# A minibinder for a Chitinibacteraceae TNase-like domain-containing protein

Target, a TNase-like domain-containing protein from Chitinibacteraceae: MLAAGQSLQGTVVGIADGDTITLLDADRREYRLRLAFIDAPEKAQPYGNAAKQHLSDRVYRRTVDAEVVDVDRYRRGVALVRLDGEDINHAQVKAGLAWHYTRYADKQPRGDFDAYTAAQQAARDGRLGLWQQPGAEPPWDFRRNKRTAE

Starting binder: QSLESLYEKAKAQALAFIEKYKPKTGDSKVFADMLIQYLIYEAKKDPEVKKVLDKIADELEKKAKSSTDFDFSDPKNIDDLFDKELKKEQQ

Predicted complex (target, then binder):
Amino acid sequence: MLAAGQSLQGTVVGIADGDTITLLDADRREYRLRLAFIDAPEKAQPYGNAAKQHLSDRVYRRTVDAEVVDVDRYRRGVALVRLDGEDINHAQVKAGLAWHYTRYADKQPRGDFDAYTAAQQAARDGRLGLWQQPGAEPPWDFRRNKRTAE
Amino acid sequence: QSLESLYEKAKAQALAFIEKYKPKTGDSKVFADMLIQYLIYEAKKDPEVKKVLDKIADELEKKAKSSTDFDFSDPKNIDDLFDKELKKEQQ
Repeated sequence: MLAAGQSLQGTVVGIADGDTITLLDADRREYRLRLAFIDAPEKAQPYGNAAKQHLSDRVYRRTVDAEVVDVDRYRRGVALVRLDGEDINHAQVKAGLAWHYTRYADKQPRGDFDAYTAAQQAARDGRLGLWQQPGAEPPWDFRRNKRTAE
Repeated sequence: QSLESLYEKAKAQALAFIEKYKPKTGDSKVFADMLIQYLIYEAKKDPEVKKVLDKIADELEKKAKSSTDFDFSDPKNIDDLFDKELKKEQQ
């Protein structure tokens, strides 16, 4: 059972989208993890598949470390994921394939907040990934507008 | 601690973020989302100014959805918004 503050290590055996993975640990337990502090484009948004593919190219079948910072209402671990010391959550933002997002997480240290903000600004200035679109819509607005229309 | 001093503290945080991250090209909508997220983040981290920051973030969200002429990166617009909300609360 996942809890905030828990550290995991395991192999990435699934990529659901640009911010969701499945981890298999040494005891053959599976964990669904959402990458903390970011939000990748939805499947119905431009760059949704690109975000998924970029994450997959980076971490699929690799052994990663995950620090669980929260557990969401669907019992997923909300986690910082590292591969060989590299922050994979940050890498998605740096590539222009996820947005920095802190609306539901109280646990982002200020240094990380600053680093993710700077990475998003740099990706936007460089027109990387989703930032090639005029008027890119954040996924949290996309989800909200979809619910309002339904 | 005075209501005015809480508003000045909260305003200083918003203005510092604008100074650091204001867009080079004037793309106001993405920056508006960044500023709003920052204020919500600080409100969660700083209970002293939480009520002020939450109120300002709410007002900025309203402006982002209803007005295309509000420049979220202009310090004067942000300064004016904080002063307006302070005056409302003092009444």

All structures and binding effects described here were computed, not measured.

## The binder's first two helices

The first mutant, Phe17 to Leu and Tyr21 to Asp in the binder's helix 1 with Tyr38 to Phe in helix 2, was predicted to impair binding severely. Originally, Phe17 and Tyr21 lay against the target's Thr117, Tyr21 also reached its Ala118, and Tyr38 rested on its Phe113. The mutant had no reliable placement, perhaps because less aromatic surface covered this helical patch. The starting design remained the template for further swaps.

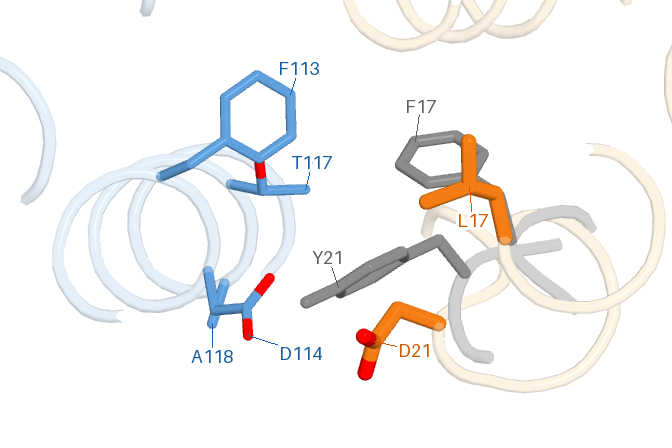
Tyr21 to Asp and Phe17 to Leu, overlaid on the earlier pose near target Thr117 and Ala118, with old side chains gray, new ones orange and target residues blue. Here and below, any dashes link polar atoms that lie close in one sampled model; the discussion ignores those that don't recur across predictions.

Phe31 to Glu, Tyr41 to Arg and Lys44 to Arg, all in helix 2, ranked far worse. Phe31 had only grazed the target's Arg124, and Lys44 had leaned on its Asp106. Tyr41 did more, packing against target Gln108, Arg110 and Phe113 while hydrogen bonding to the backbone at 108 and 110. No convincing complex emerged, and replacing that ring with a positive charge beside Arg110 was a plausible cause.

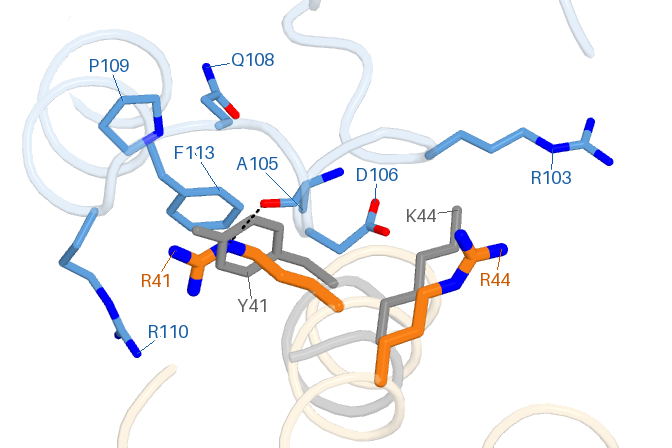
Tyr41 to Arg and Lys44 to Arg near target Asp106, Gln108, Arg110 and Phe113.

Two more helix 2 swaps, Asp33 to Glu and Gln37 to Glu, were predicted to be strongly deleterious. Asp33 had no stable contact, whereas the longer Glu33 brought its negative charge near the target's Asp141. Gln37 had hydrogen bonded to the backbone of target His100 and Thr102 and packed against Tyr101; Glu37 merely brushed them. Unlike an amide, a carboxylate cannot donate a hydrogen bond, which may explain that loss.

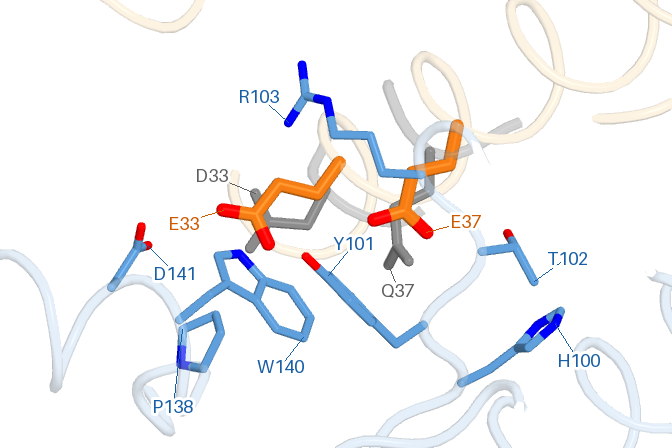
Gln37 to Glu and Asp33 to Glu near target His100, Thr102 and Asp141.

Combining Phe17 to Tyr, Tyr38 to Val and Glu42 to Arg also ranked far below the template. In helix 2, Glu42 had formed a salt bridge with the target's Arg110. Reversing its charge could introduce repulsion, while valine would cover less of target Phe113. With no trustworthy pose, the effect of the added hydroxyl near target Thr117 stayed unknown.

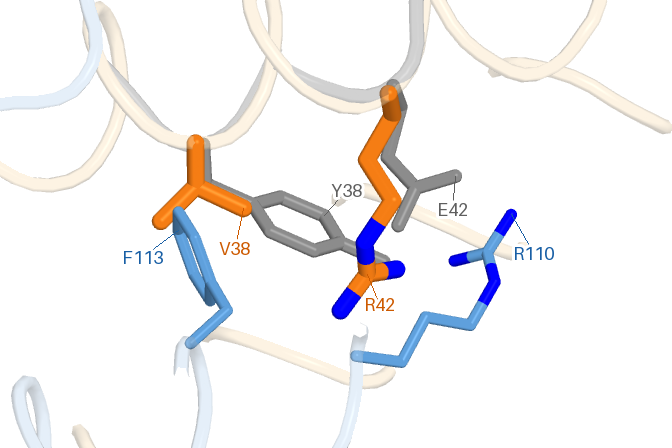
Tyr38 to Val and Glu42 to Arg, overlaid on the earlier pose beside target Arg110 and Phe113.

## Helix 2 and its flanks

Phe17 to Ala, Ile40 to Tyr and Glu61 to Lys were together predicted to be very harmful. The target's Arg103 had been met by Ile40 from helix 2 and by a salt bridge from Glu61 in helix 3. Lysine could not keep that pairing, and alanine removed the ring against target Thr117. Either might explain why the binding position became uncertain.

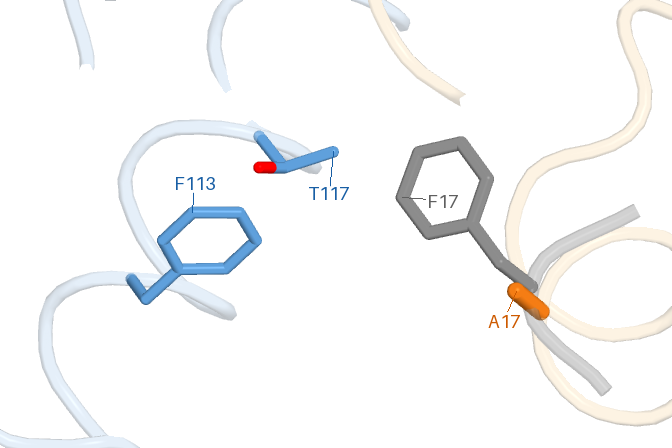
Phe17 to Ala near target Phe113 and Thr117.

Asp27 to Glu with Tyr41 to Ser ranked much worse. Asp27, in the loop between the binder's first two helices, had only skimmed the target's Arg124. Serine kept a hydroxyl at position 41 but lacked tyrosine's reach and flat surface, making it the likelier reason that no dependable pose was found.

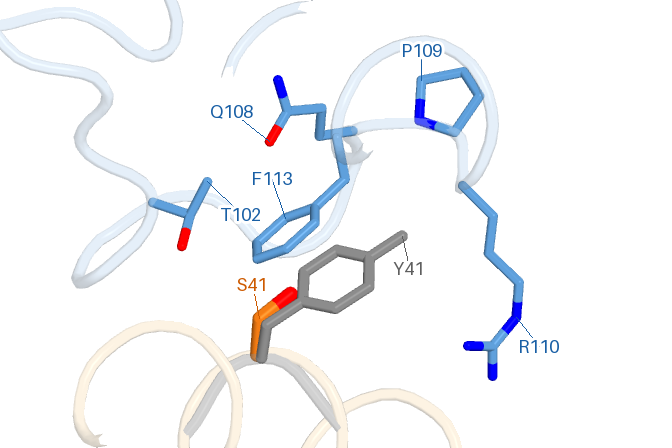
Tyr41 to Ser, overlaid on the earlier pose beside target Gln108, Arg110 and Phe113.

A large loss of binding was predicted for Met34 to Ile, Glu42 to Arg and Lys65 to Gln. Met34, in helix 2, had lightly touched target Thr117, Gln120, Gln121 and Arg124. Lys65, in helix 3, had sat near the like-charged target Arg144. Any relief from neutralizing it was apparently outweighed, perhaps by the branched isoleucine or the reversed charge facing target Arg110. The mutant could not be placed reliably.

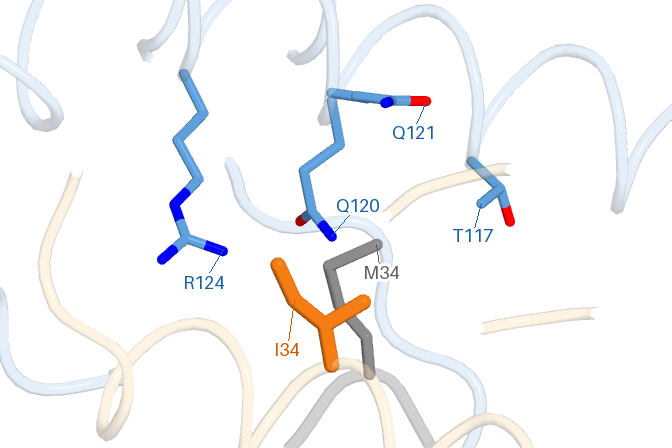
Met34 to Ile near target Thr117, Gln120, Gln121 and Arg124.

The mutant with Tyr38 to Trp, Ile40 to Tyr and Lys65 to Trp ranked far worse. It put larger side chains where the template faced target Phe113, Arg103 and Arg144, respectively. Crowding was possible, but there was no credible complex in which to check it.

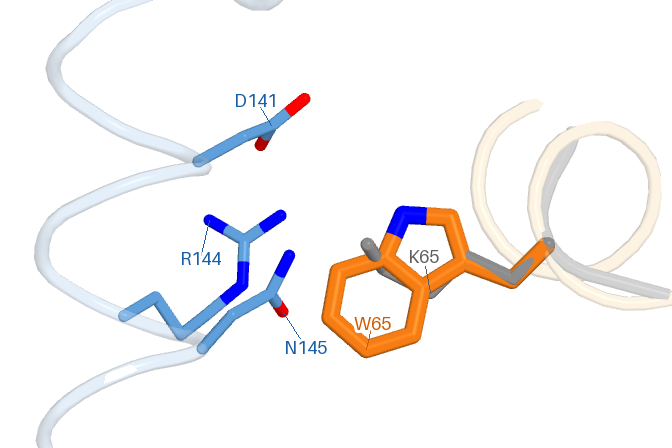
Lys65 to Trp, overlaid on the earlier pose near target Asp141 and Arg144.

Met34 to Lys and Ile40 to Asp were predicted to be highly deleterious. Both replaced nonpolar helix 2 side chains with charges, one near the target's Arg124 and the other against its Arg103. Aspartate might have paired with that arginine, but no settled pose appeared. The cost of shedding water from charged groups may have contributed. The starting design was still the template.

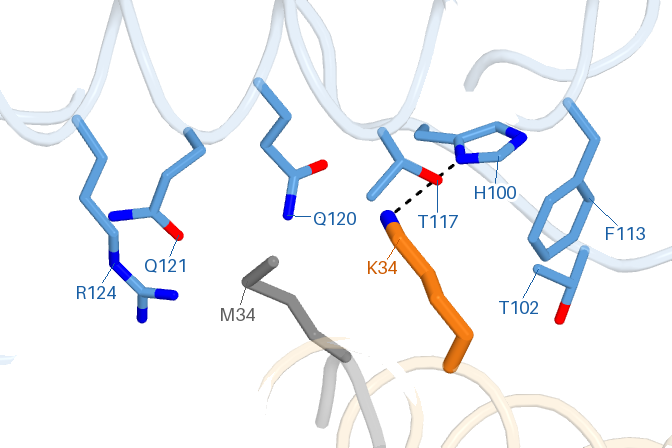
Met34 to Lys near target Thr117, Gln120, Gln121 and Arg124.

## Opposite the target's loops

Ile18 to Val with Asp33 to Gln was predicted to improve binding, and this mutant became the template. Position 18, in helix 1, made no lasting target contact before or after. Gln33 gained a light touch on the target's Trp140 and removed a negative charge from the neighborhood of its Asp141. That seemed the likelier benefit, although the swaps were not tested separately.

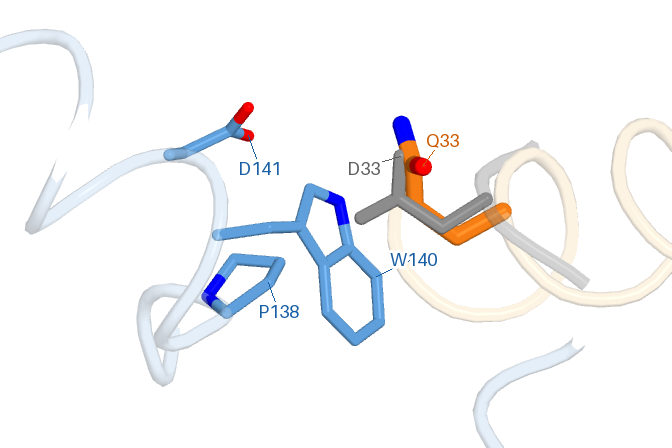
Asp33 to Gln near target Pro138, Trp140 and Asp141.

Ser5 to Asp, Asp27 to Lys and Gln37 to Asn ranked far worse than this template. Position 5, in helix 1, stayed clear of the target. The backbone of Asp27 had hydrogen bonded to target Arg124; Lys27 lost that contact, although the binder's Ser28 picked up a bond to the arginine. Asn37 exchanged the bonds to the backbone of target His100 and Thr102 for one to the Thr102 side chain. A positive charge near Arg124 may have been unwelcome.

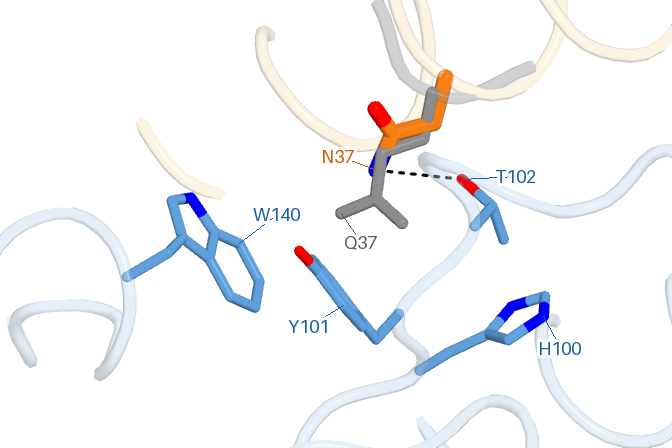
Gln37 to Asn near target His100, Tyr101 and Thr102.

Ser5 to Glu, Gln37 to Asn and Lys45 to Gln were predicted to be beneficial, and all were carried forward. Glu5 made no steady contact. This time Asn37 bonded to both the backbone and side chain of target Thr102. In helix 2, Gln45 gave up the lysine's bond to the target's Asp106 backbone, but neighboring Lys44 gained bonds to the backbone of target Thr102 and Arg103, and Ile40 settled against Arg103. The shorter amide may have let the helix sit closer. Asn37 alone evidently did not explain the preceding mutant's fall.

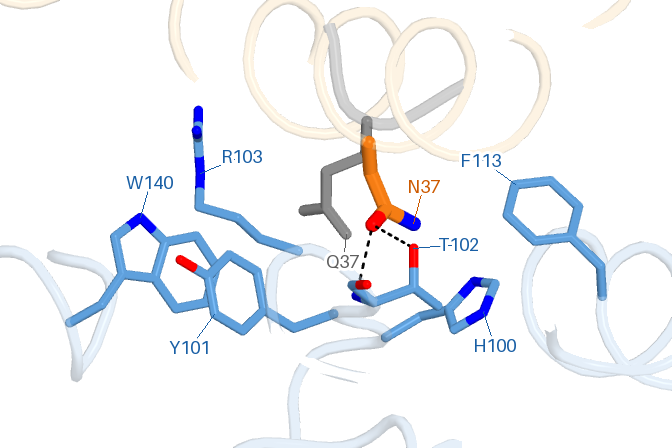
Gln37 to Asn near target His100, Thr102 and Arg103.

With Val30 to Ala, Gln33 to Tyr and Ile40 to Ala, all in helix 2, the design ranked better again and became the template. By this stage Gln33 had been lying against target Trp99, Pro138 and Trp140. Tyr33 kept the first two and hydrogen bonded to Asp141, a job suited to a ring tipped with a hydroxyl. Ala30 retained target Trp131 but released Arg124, and Ala40 still met Arg103. In helix 3, Asp58 and Glu61 gained salt bridges to target Arg103 and Arg144, respectively, perhaps because trimming position 40 made room.

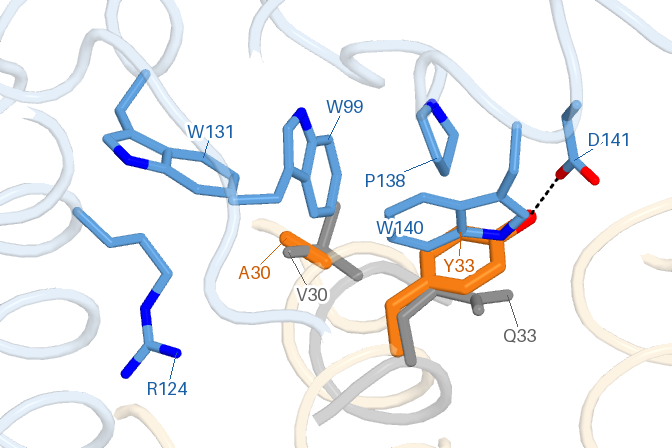
Gln33 to Tyr and Val30 to Ala near target Trp99, Trp131, Pro138 and Asp141.

## From the connecting loop to helix 3

Asp27 to Glu, Phe31 to Ile and Met34 to Pro were predicted to be harmful. Asp27 now hydrogen bonded to the target's Gly135 backbone, a contact glutamate lost. Ile31 no longer grazed target Arg124, and Pro34 gave up methionine's packing against Gln121. The binder's Ala30 also shifted from target Trp131 to Arg124, consistent with proline disturbing helix 2.

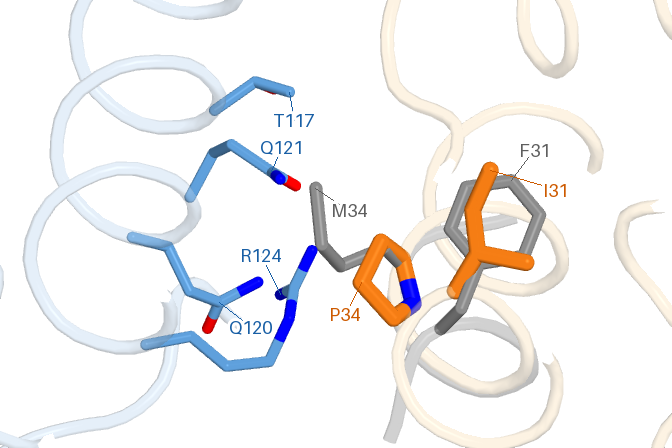
Met34 to Pro and Phe31 to Ile near target Gln120, Gln121 and Arg124.

Phe17 to Thr, Met34 to Ser and Tyr41 to Met ranked far worse. Small polar residues replaced those lying against target Thr117 and Gln121. Methionine, though hydrophobic, could not reproduce Tyr41's hydrogen bonds to the backbone of target Gln108 and Arg110. The pose became unreliable, as in every other mutant that replaced Phe17 or Tyr41.

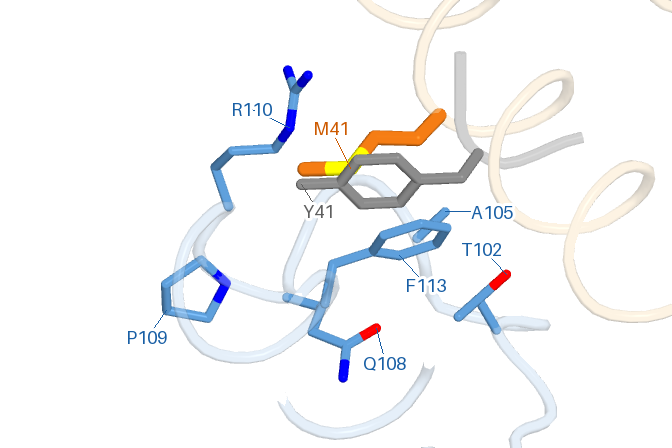
Tyr41 to Met near target Gln108, Arg110 and Phe113.

Restoring two starting residues, Ala30 to Val and Tyr33 to Asp, was predicted to impair binding greatly. Val30 touched more of the target, adding Trp99 and Arg124 to Trp131. Asp33, however, lost the ring's packing and hydrogen bond and sat near the like-charged target Asp141. The salt bridge from Asp58 to target Arg103 also vanished. Position 33 was the more obvious suspect.

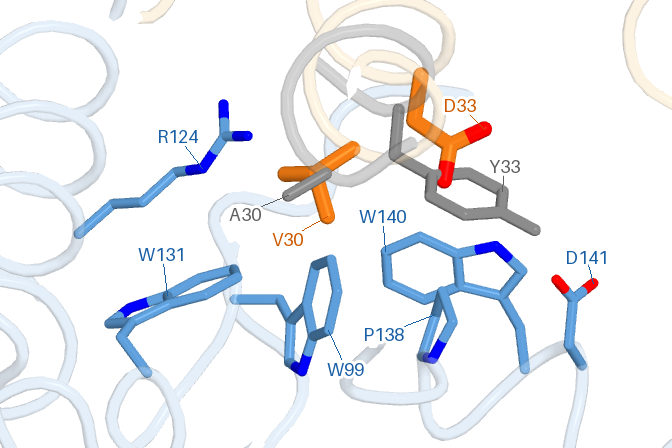
Tyr33 to Asp and Ala30 to Val near target Trp99, Arg124, Trp131 and Asp141.

Asp27 to Glu, Asp58 to Ser and Glu61 to Ala ranked below the template. Glu27 only skimmed target Gly135, and the helix 3 swaps removed the salt bridges to target Arg103 and Arg144. Ala61 also ended an unfavorable approach to target Asp141, but that apparently did not compensate.

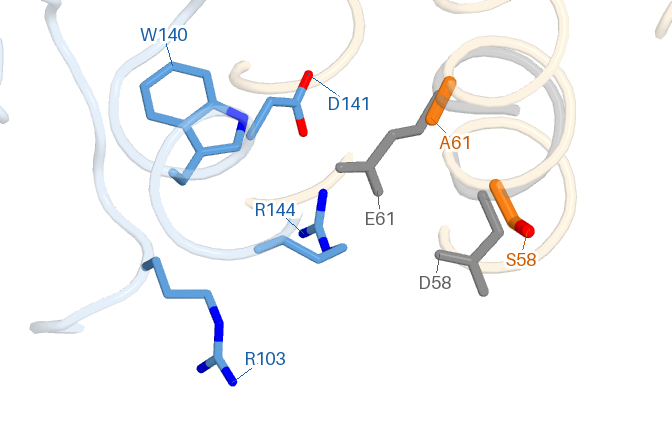
Glu61 to Ala and Asp58 to Ser near target Arg103, Asp141 and Arg144.

Tyr33 to Asp, Asn37 to Gln and Asp54 to Glu were predicted to be deleterious. Here Asp33 found a salt bridge with target Arg103, and Gln37 made broader contact, including hydrogen bonds to target His100. In helix 3, Glu54 lost a faint touch on Arg103. The binder's Ala40 also left that arginine, and Lys44 lost its bonds to the backbone of target Thr102 and Ala105. The new contacts seemingly could not make up for these losses and the missing tyrosine.

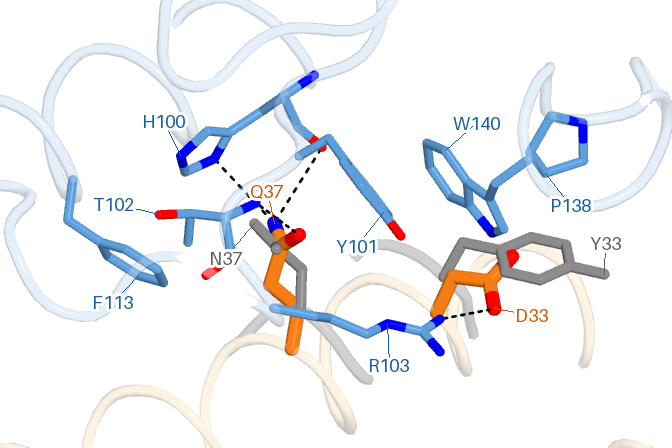
Asn37 to Gln and Tyr33 to Asp near target His100, Thr102, Arg103 and Pro138.

## What this target wants

The best design was the template that introduced Tyr33. It ranked far better than the start and had a confidently predicted interface. Its net swaps were Ser5 to Glu, Ile18 to Val, Val30 to Ala, Asp33 to Tyr, Gln37 to Asn, Ile40 to Ala and Lys45 to Gln.

Final binder: QSLEELYEKAKAQALAFVEKYKPKTGDSKAFAYMLINYLAYEAKQDPEVKKVLDKIADELEKKAKSSTDFDFSDPKNIDDLFDKELKKEQQ

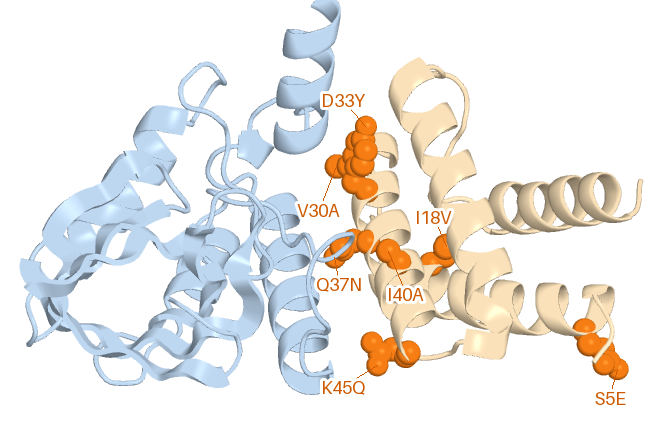
The final complex, with the target pale blue, the binder pale orange and side chains that differ from the start as orange spheres.

Since swaps always came in groups, the preferences at single positions are inferences. The predictions favored aromatic residues over the target's helical patch: Phe17 and Tyr21 against Thr117, Tyr38 against Phe113, and Tyr41 combining packing with hydrogen bonds to the backbone of Gln108 and Arg110. An unbranched, nonpolar Met34 suited target Gln121.

Along the target's loops, they favored Tyr33 against Trp99 and Pro138 with its hydroxyl toward Asp141, a neutral amide at binder position 37 for Thr102, and Lys44 for the nearby backbone. Small residues at binder positions 30 and 40 fitted against target Trp131 and Arg103. Acids belonged at 42, 58 and 61, facing target Arg110, Arg103 and Arg144, and a short aspartate at 27 suited the target's Gly135 backbone.

The predictions argued against acids at binder positions 33 and 37, positive charges at 27, 42 and 61, tyrosine or aspartate at 40, proline within helix 2, and replacing Phe17 or Tyr41.